Biochemist: The target is a cupin type-2 domain-containing protein: MEIMKEKLSDAIKIQEKSIVSRQIIKKPSGNITLFAFDKDESLTEHTSPYEALVQIVKGRMTVTIGGNTFQVEEGEIILLPPNIPHGLVALEQTVMLLTMIK

The starting binder is a nanobody: QVQLQESGGGLVQPGGSLRLSCAASGFTFSDYSMSWVRQAPGEGREWVSGISAGGDNTDYADSVKGRFTIARDNVKNTLYLLMDSLKSDDTAVYYCAKALGRLRSSDLDWLQSWGQGTQVTVSS

Backbone model:
């Protein structure tokens, strides 16, 4: 494992009409993944058996959890509970850090 | 309901070729990145290749780069994997997988739905 020091907003580049990801940590006990969304890109509604923390590093996102909708902005977090359907839509170019604990 | 049905597997000699197909239904196929994933007996799943929703961007694992070609037909809602120069190490069940939207990733954690798989056996 290499030592890493990076500004999160520079650690991944927004790519046109896509969502790209960069794995920061991956272990059986969990993962930490950085995502970059172009404007209007979405992760479609799905469920996960694991709790996840979404942190918005840059930009702005709409998060739907169990039919309830939240706007999450730069510097904010939202917890995605296990086994509840959720989806995410970028309202502008967005970088988010996702921490999943298994 | 999302359905992914792989076909085209079989027994082939080393150096041979196969074309796998995956028929997709129950979702808007052209809105999703897609991947091929394989699993050899007694081993974990290995990401093989991915393709963007529009088909403009393709990605390959180093182990198959230059030998395999991923393609999609968004009119027929079908994903393809053309496998050339097959080796015994390519023996596996091959799965078609739907990503979370337009996410392009080799990380299997971000694949949403999976097909039933098609067996590819490379043996002399």
């Amino acid at each position: 494992m290499e030592i890493m020091k990076e500004k999160l907003s520079d650690a991944i580049k927004i790519q046109e009409k896509s969502i790209v990801s960069r794995q920061i940590i991956k272990k059986p006990s969990g993962n930490i993944t950085l995502f970059a969304f172009d404007k209007d890109e979405s992760l479609t509604e799905h469920t996960s058996p694991y709790e996840a923390l979404v942190q918005i590093v840059k930009g702005r996102m709409t998060v739907t959890i169990g039919g309830n909708t939240f706007q999450v902005e730069e510097g904010e977090i939202i917890l995605l509970p296990p086994n509840i359907p959720h989806g995410l839509v970028a309202l502008e170019q967005t970088v988010m850090l996702l921490t999943m604990i298994k | 309901q999302v359905q992914l049905q792989e076909s085209g597997g079989g027994l082939v000699q080393p150096g041979g070729s196969l074309r796998l197909s995956c028929a997709a239904s129950g979702f808007t196929f052209s809105d999703y990145s897609m991947s091929w994933v394989r699993q050899a007996p007694g081993e974990g799943r290995e990401w093989v290749s991915g393709i963007s929703a529009g088909g403009d961007n393709t990605d390959y694992a180093d182990s198959v780069k230059g030998r395999f070609t991923i393609a999609r037909d968004n009119v027929k809602n079908t994903l393809y994997l053309l496998m050339d120069s097959l080796k015994s190490d390519d023996t596996a069940v091959y799965y078609c997988a739907k990503a979370l939207g337009r996410l392009r990733s080799s990380d299997l954690d971000w694949l949403q739905s999976w097909g039933q798989g098609t067996q590819v056996t490379v043996s002399s």

How does it sit on the target?

Structural biologist: Mostly through CDR3. Numbering sequentially along each chain, binder L103 rests against target I19, V20, F35 and L43, binder W110 against target T33, F35, L98 and M100, and binder L100 against target H46. Salt bridges join binder R102 to target E41, binder D107 to target K26, and binder D109 to target K26 and K102. In CDR1, Y32 lies against target T44. All structures and binding outcomes here are computed, not measured.

Biochemist: Would the Y32T candidate bind less well than the starting design?

Structural biologist: No, it is predicted to bind about as well. Threonine loses the tyrosine's contact with target T44, while binder R104 gains a hydrogen bond to target S18. The ring seems dispensable here. The starting design remains the incumbent, the best so far, on which the next substitution is made.

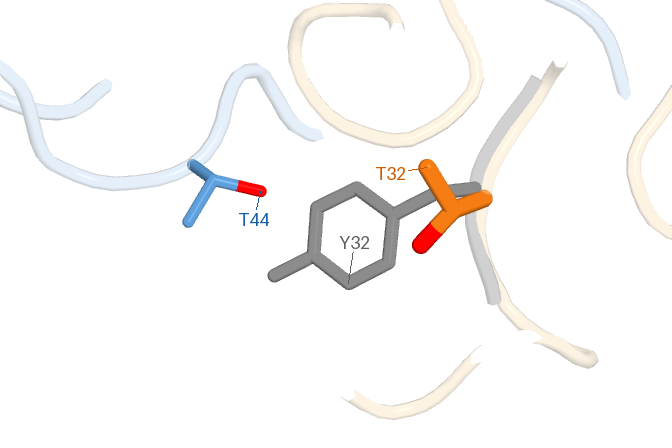
Binder Y32T beside target T44, with the old side chain gray, the new one orange and target residues blue. The close-ups each come from a single predicted structure, whose polar contacts are dashed; only those that persist from model to model count as bonds in the text.

Biochemist: Is G101A a poorer binder than the incumbent?

Structural biologist: No, it is modelled as equivalent, and is not kept. Glycine grazes target S42 and T44, and alanine also brushes L43. Binder R102 gains a backbone hydrogen bond with target I19, but packing is lost between binder Y32 and target T44, and between binder W110 and target T33 and M100. These changes may cancel out.

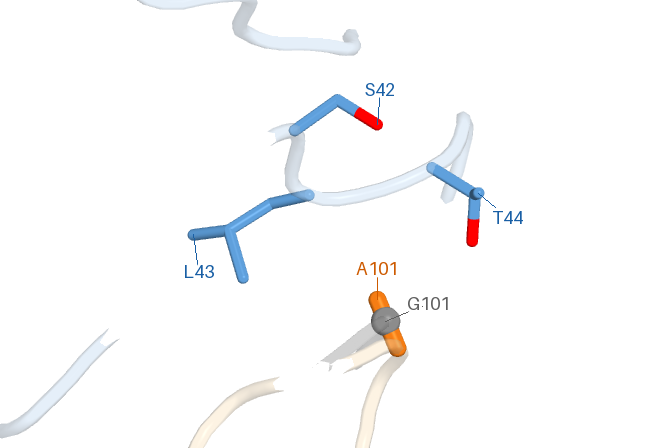
Binder G101A beside target S42, L43 and T44.

Biochemist: True or false: L100N would boost affinity.

Structural biologist: False; predicted affinity falls sharply. Leucine lies against target H46, whereas the asparagine candidate has no reliable placement. The side chains are similar in size, so a polar amide may be a poor substitute for leucine's nonpolar surface.

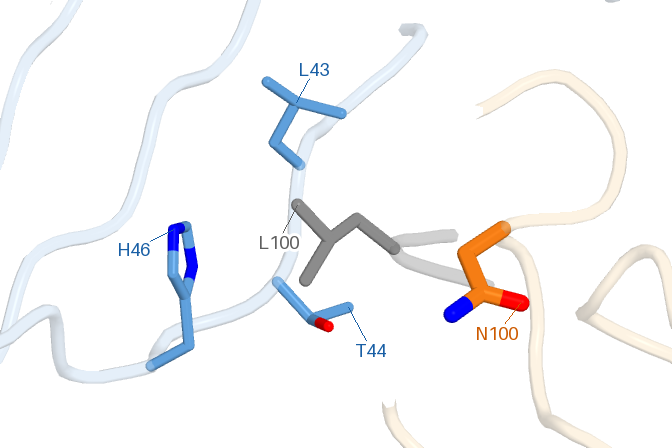
Binder L100N, overlaid on the earlier pose, with target L43, T44 and H46.

Biochemist: Would D107E be a step backward?

Structural biologist: No, a predicted step forward, and it becomes the incumbent. Glutamate keeps the salt bridge to target K26 and lies against target Q23, where aspartate makes a hydrogen bond. The extra methylene plausibly adds packing surface and an easier reach to the lysine.

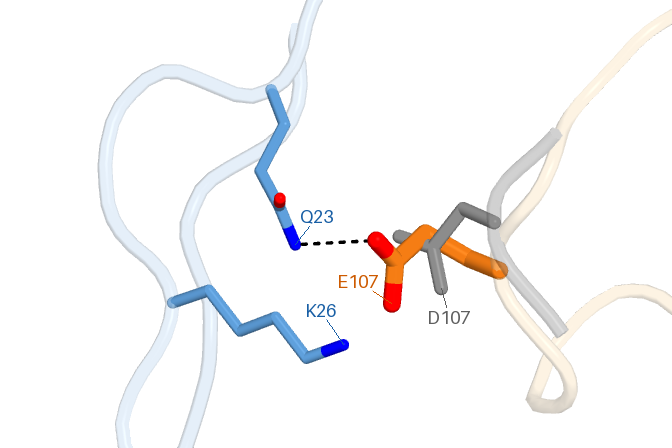
Binder D107E beside target Q23 and K26.

Biochemist: Does L100R outperform this incumbent?

Structural biologist: No, it is predicted to underperform badly. The incumbent's leucine nestles against target L43 and H46, but with arginine no dependable complex emerges. A long, charged side chain probably suits that partly nonpolar spot poorly.

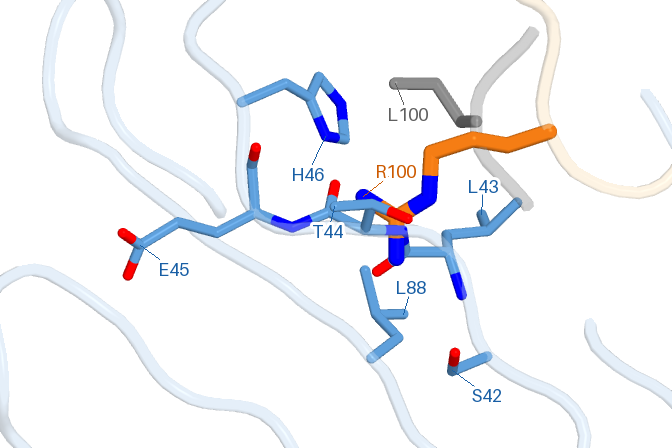
Binder L100R, overlaid on the earlier pose, with target residues including L43, H46 and L88.

Biochemist: Does binding get worse or better with L103F?

Structural biologist: Much worse, by prediction. Leucine fits among target I19, V20, F35 and L43, and phenylalanine leaves the docking uncertain. Both are hydrophobic, so I suspect the rigid ring is too bulky.

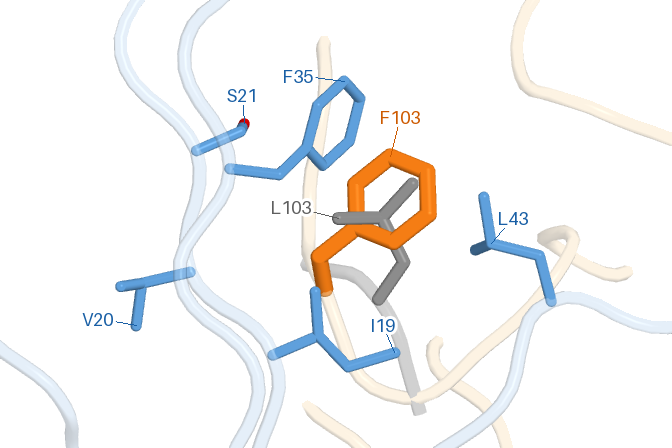
Binder L103F among target I19, V20, S21, F35 and L43.

Biochemist: Would W110L bind less well than the incumbent?

Structural biologist: Yes, less well in the model. Tryptophan spans target T33, F35, L98 and M100, while leucine reaches only F35. Binder E107 also loses its packing with target Q23, and binder D109 its hydrogen bond to target N31. The broad ring may both cover the patch and brace the loop.

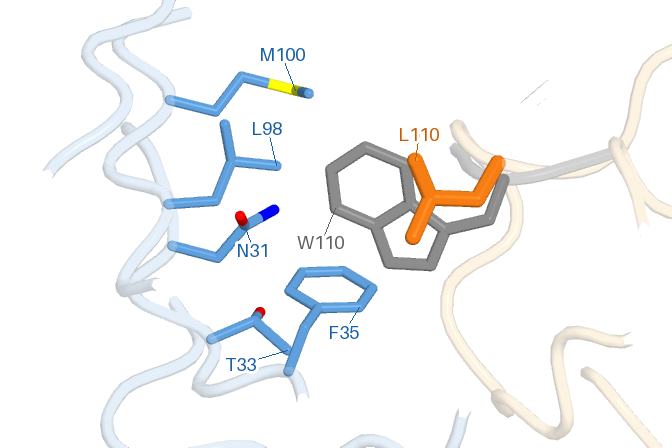
Binder W110L with target N31, T33, F35, L98 and M100.

Biochemist: Is L100D a poorer binder?

Structural biologist: Yes, it is predicted to be far poorer. Leucine's fit against target L43 and H46 gives way to an unresolved binding mode. Burying a carboxylate there would probably cost too much in lost hydration.

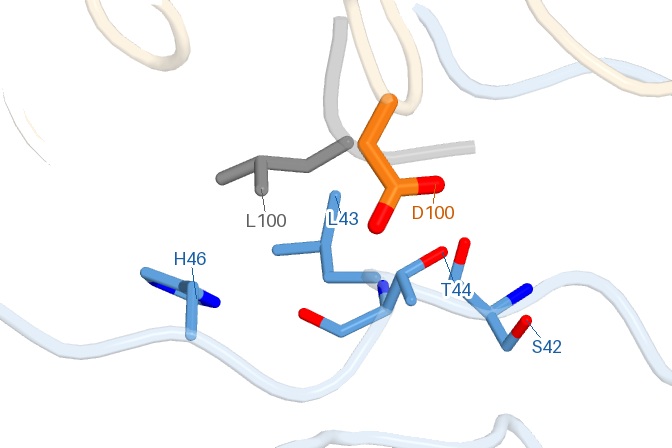
Binder L100D, overlaid on the earlier pose, with target S42, L43, T44 and H46.

Biochemist: True or false: Q112D would raise affinity.

Structural biologist: True, computed affinity rises, and the incumbent now carries D107E and Q112D. Glutamine donates a hydrogen bond to the backbone of target E45, whereas aspartate makes no lasting target contact. The contacts don't explain this gain.

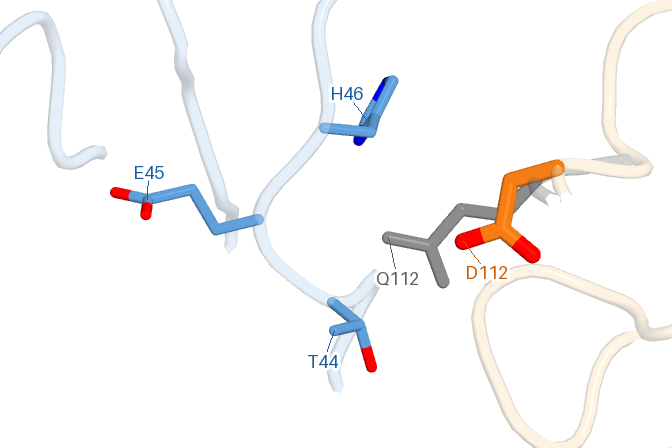
Binder Q112D with target T44, E45 and H46.

Biochemist: Would E107R set the binder back?

Structural biologist: Yes, predicted binding worsens greatly. Glutamate lies against target Q23 and K26 and pairs with the lysine's charge. The arginine candidate cannot be placed reliably, plausibly because attraction turns into repulsion.

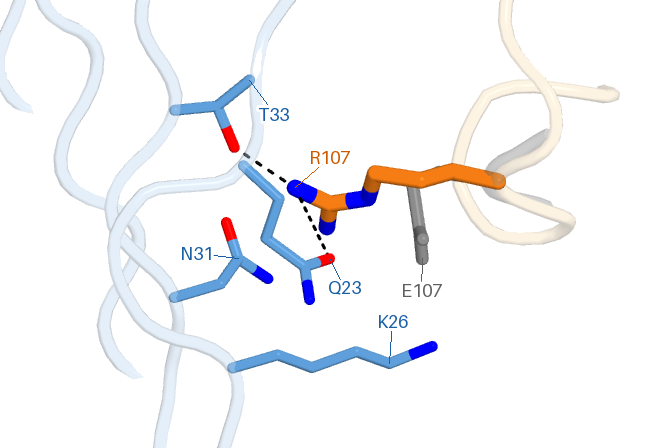
Binder E107R with target Q23, K26, N31 and T33.

Biochemist: Does E107H outperform the incumbent?

Structural biologist: No, it underperforms in the prediction. Histidine still lies against target Q23 and adds a hydrogen bond to it, but the packing and salt bridge with target K26 disappear. The new bond apparently cannot compensate.

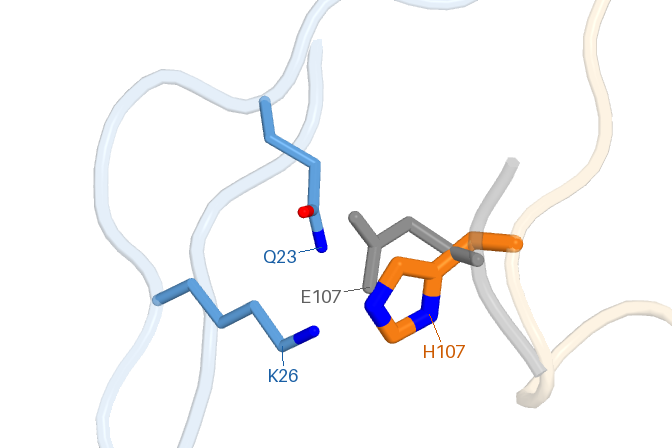
Binder E107H beside target Q23 and K26.

Biochemist: Is binding worse or better with E107Q?

Structural biologist: Worse, the model suggests. Glutamine also touches and hydrogen-bonds to target Q23 while losing target K26. It is nearly glutamate's shape but neutral, which points to the negative charge as the useful feature.

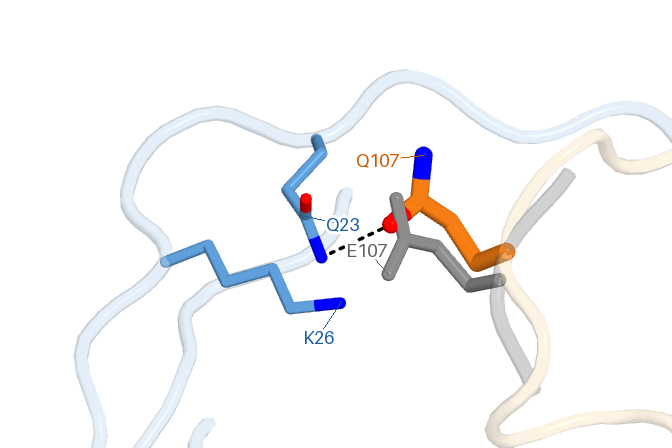
Binder E107Q beside target Q23 and K26.

Biochemist: Would W110Q bind less well?

Structural biologist: Yes, it is expected to bind far less well. In this incumbent, tryptophan covers target F35 and M100, and with glutamine there is no convincing docked arrangement. Leucine's milder loss suggests that both size and hydrophobicity count here.

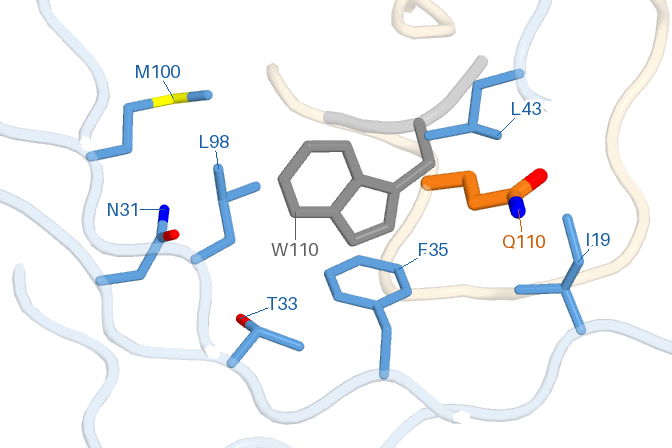
Binder W110Q with target residues including T33, F35, L98 and M100.

Biochemist: Is R104L a poorer binder than the incumbent?

Structural biologist: No, it is predicted to be better, and the substitution joins D107E and Q112D in the incumbent. Arginine hydrogen-bonds to target Q15, pairs backbone to backbone with target I19 and leans on target V20. Leucine merely brushes I19, so the contacts leave the improvement unexplained.

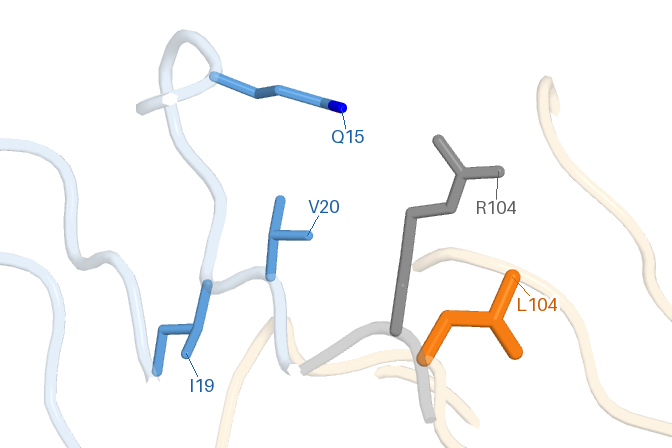
Binder R104L with target Q15, I19 and V20.

Biochemist: True or false: R102E would boost affinity.

Structural biologist: False; modelled affinity drops steeply. Arginine packs and forms a salt bridge with target E41, and its backbone bonds to that of target I19. Glutamate only grazes target S42. The binder shifts, its Y32 losing a hydrogen bond to target T44 and its E107 losing contact with target Q23. Repulsion from E41 is a likely cause.

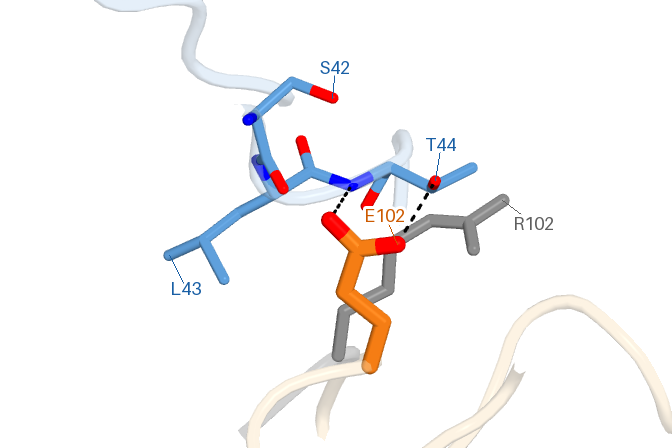
Binder R102E, with the old binder overlaid on the new pose, beside target S42, L43 and T44.

Biochemist: Would Y32E be a step backward?

Structural biologist: Yes, a large one in the prediction. Tyrosine now hydrogen-bonds to target T44, and glutamate leaves the binder's position in doubt. Threonine is tolerated, though in the starting design, so the trouble may be negative charge near the target stretch carrying E41 and E45.

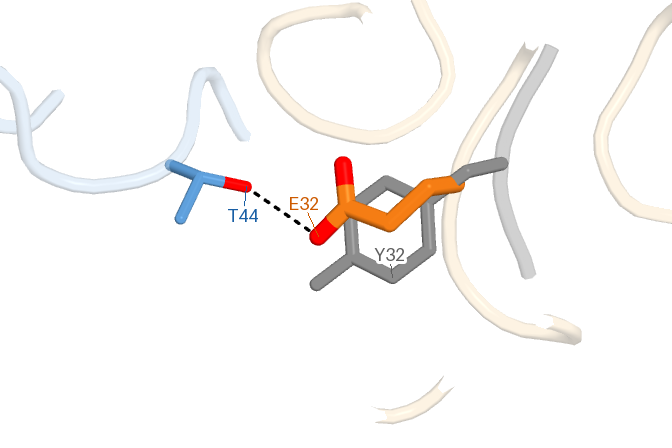
Binder Y32E beside target T44.

Biochemist: Does R102K outperform the incumbent?

Structural biologist: No, it is computed to underperform. Lysine keeps the charge but only skims target K17, S18, I19 and E41, without arginine's salt bridge or backbone bond. The reach and flat guanidinium group of arginine seem to matter too.

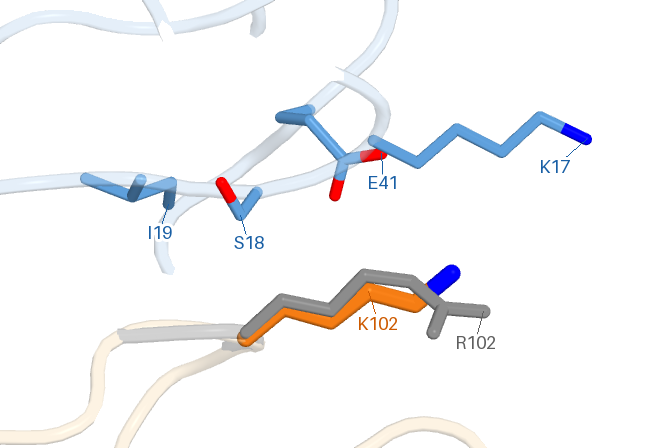
Binder R102K with target K17, S18, I19 and E41.

Biochemist: With R104L now in place, does E107H make binding worse or better?

Structural biologist: Much worse, as modelled. Histidine again packs and hydrogen-bonds with target Q23 and gives up glutamate's hold on target K26. The same exchange costs more in this background, for reasons the contacts don't show.

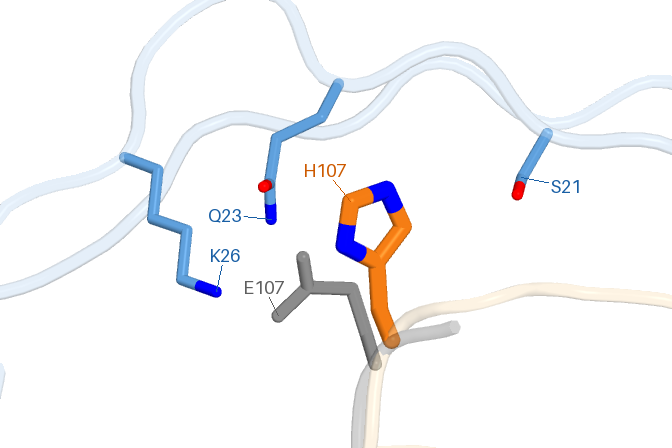
Binder E107H with target S21, Q23 and K26.

Biochemist: Would L100I bind less well than the incumbent?

Structural biologist: Yes, far less well by prediction. Leucine sits against target L43 and H46 while its backbone hydrogen-bonds to target T44. Isoleucine yields no trustworthy complex despite being similarly hydrophobic, so branching next to the backbone may spoil the fit.

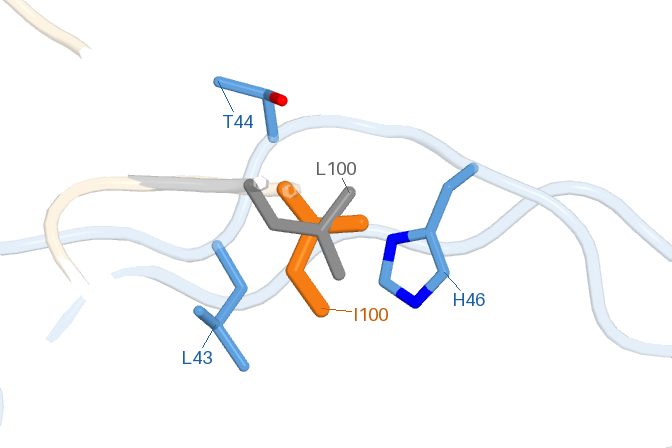
Binder L100I with target L43, T44 and H46.

Biochemist: Which candidate ranks highest overall?

Structural biologist: The one carrying D107E, Q112D and R104L, with a confidently modelled interface and far better predicted binding than the start: QVQLQESGGGLVQPGGSLRLSCAASGFTFSDYSMSWVRQAPGEGREWVSGISAGGDNTDYADSVKGRFTIARDNVKNTLYLLMDSLKSDDTAVYYCAKALGRLLSSELDWLDSWGQGTQVTVSS

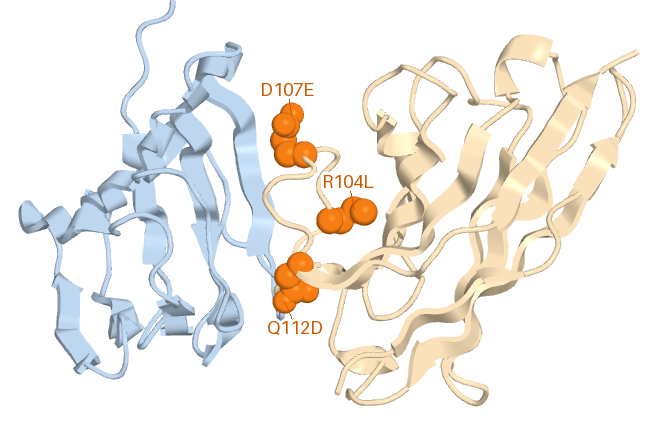
The whole final complex, with the target pale blue, the binder pale orange and the side chains that differ from the start as orange spheres.

Biochemist: What does this target want from a binder?

Structural biologist: The predictions favor closely fitted hydrophobic side chains in CDR3: leucine at 100 against target L43 and H46, leucine at 103 against target I19, V20 and F35, and tryptophan at 110 across target F35, L98 and M100. Around these they favor complementary charges, with binder R102 facing target E41 and binder E107 facing target K26. Binder D109 also pairs with target K102, though no substitution tests it. Leucine at binder 104 and aspartate at 112 are preferred without a clear explanation from contacts.

On the binder, the predictions argue against polar residues or isoleucine at 100, phenylalanine at 103, smaller side chains at 110, lysine or glutamate at 102, neutral or positive residues at 107, and glutamate at 32.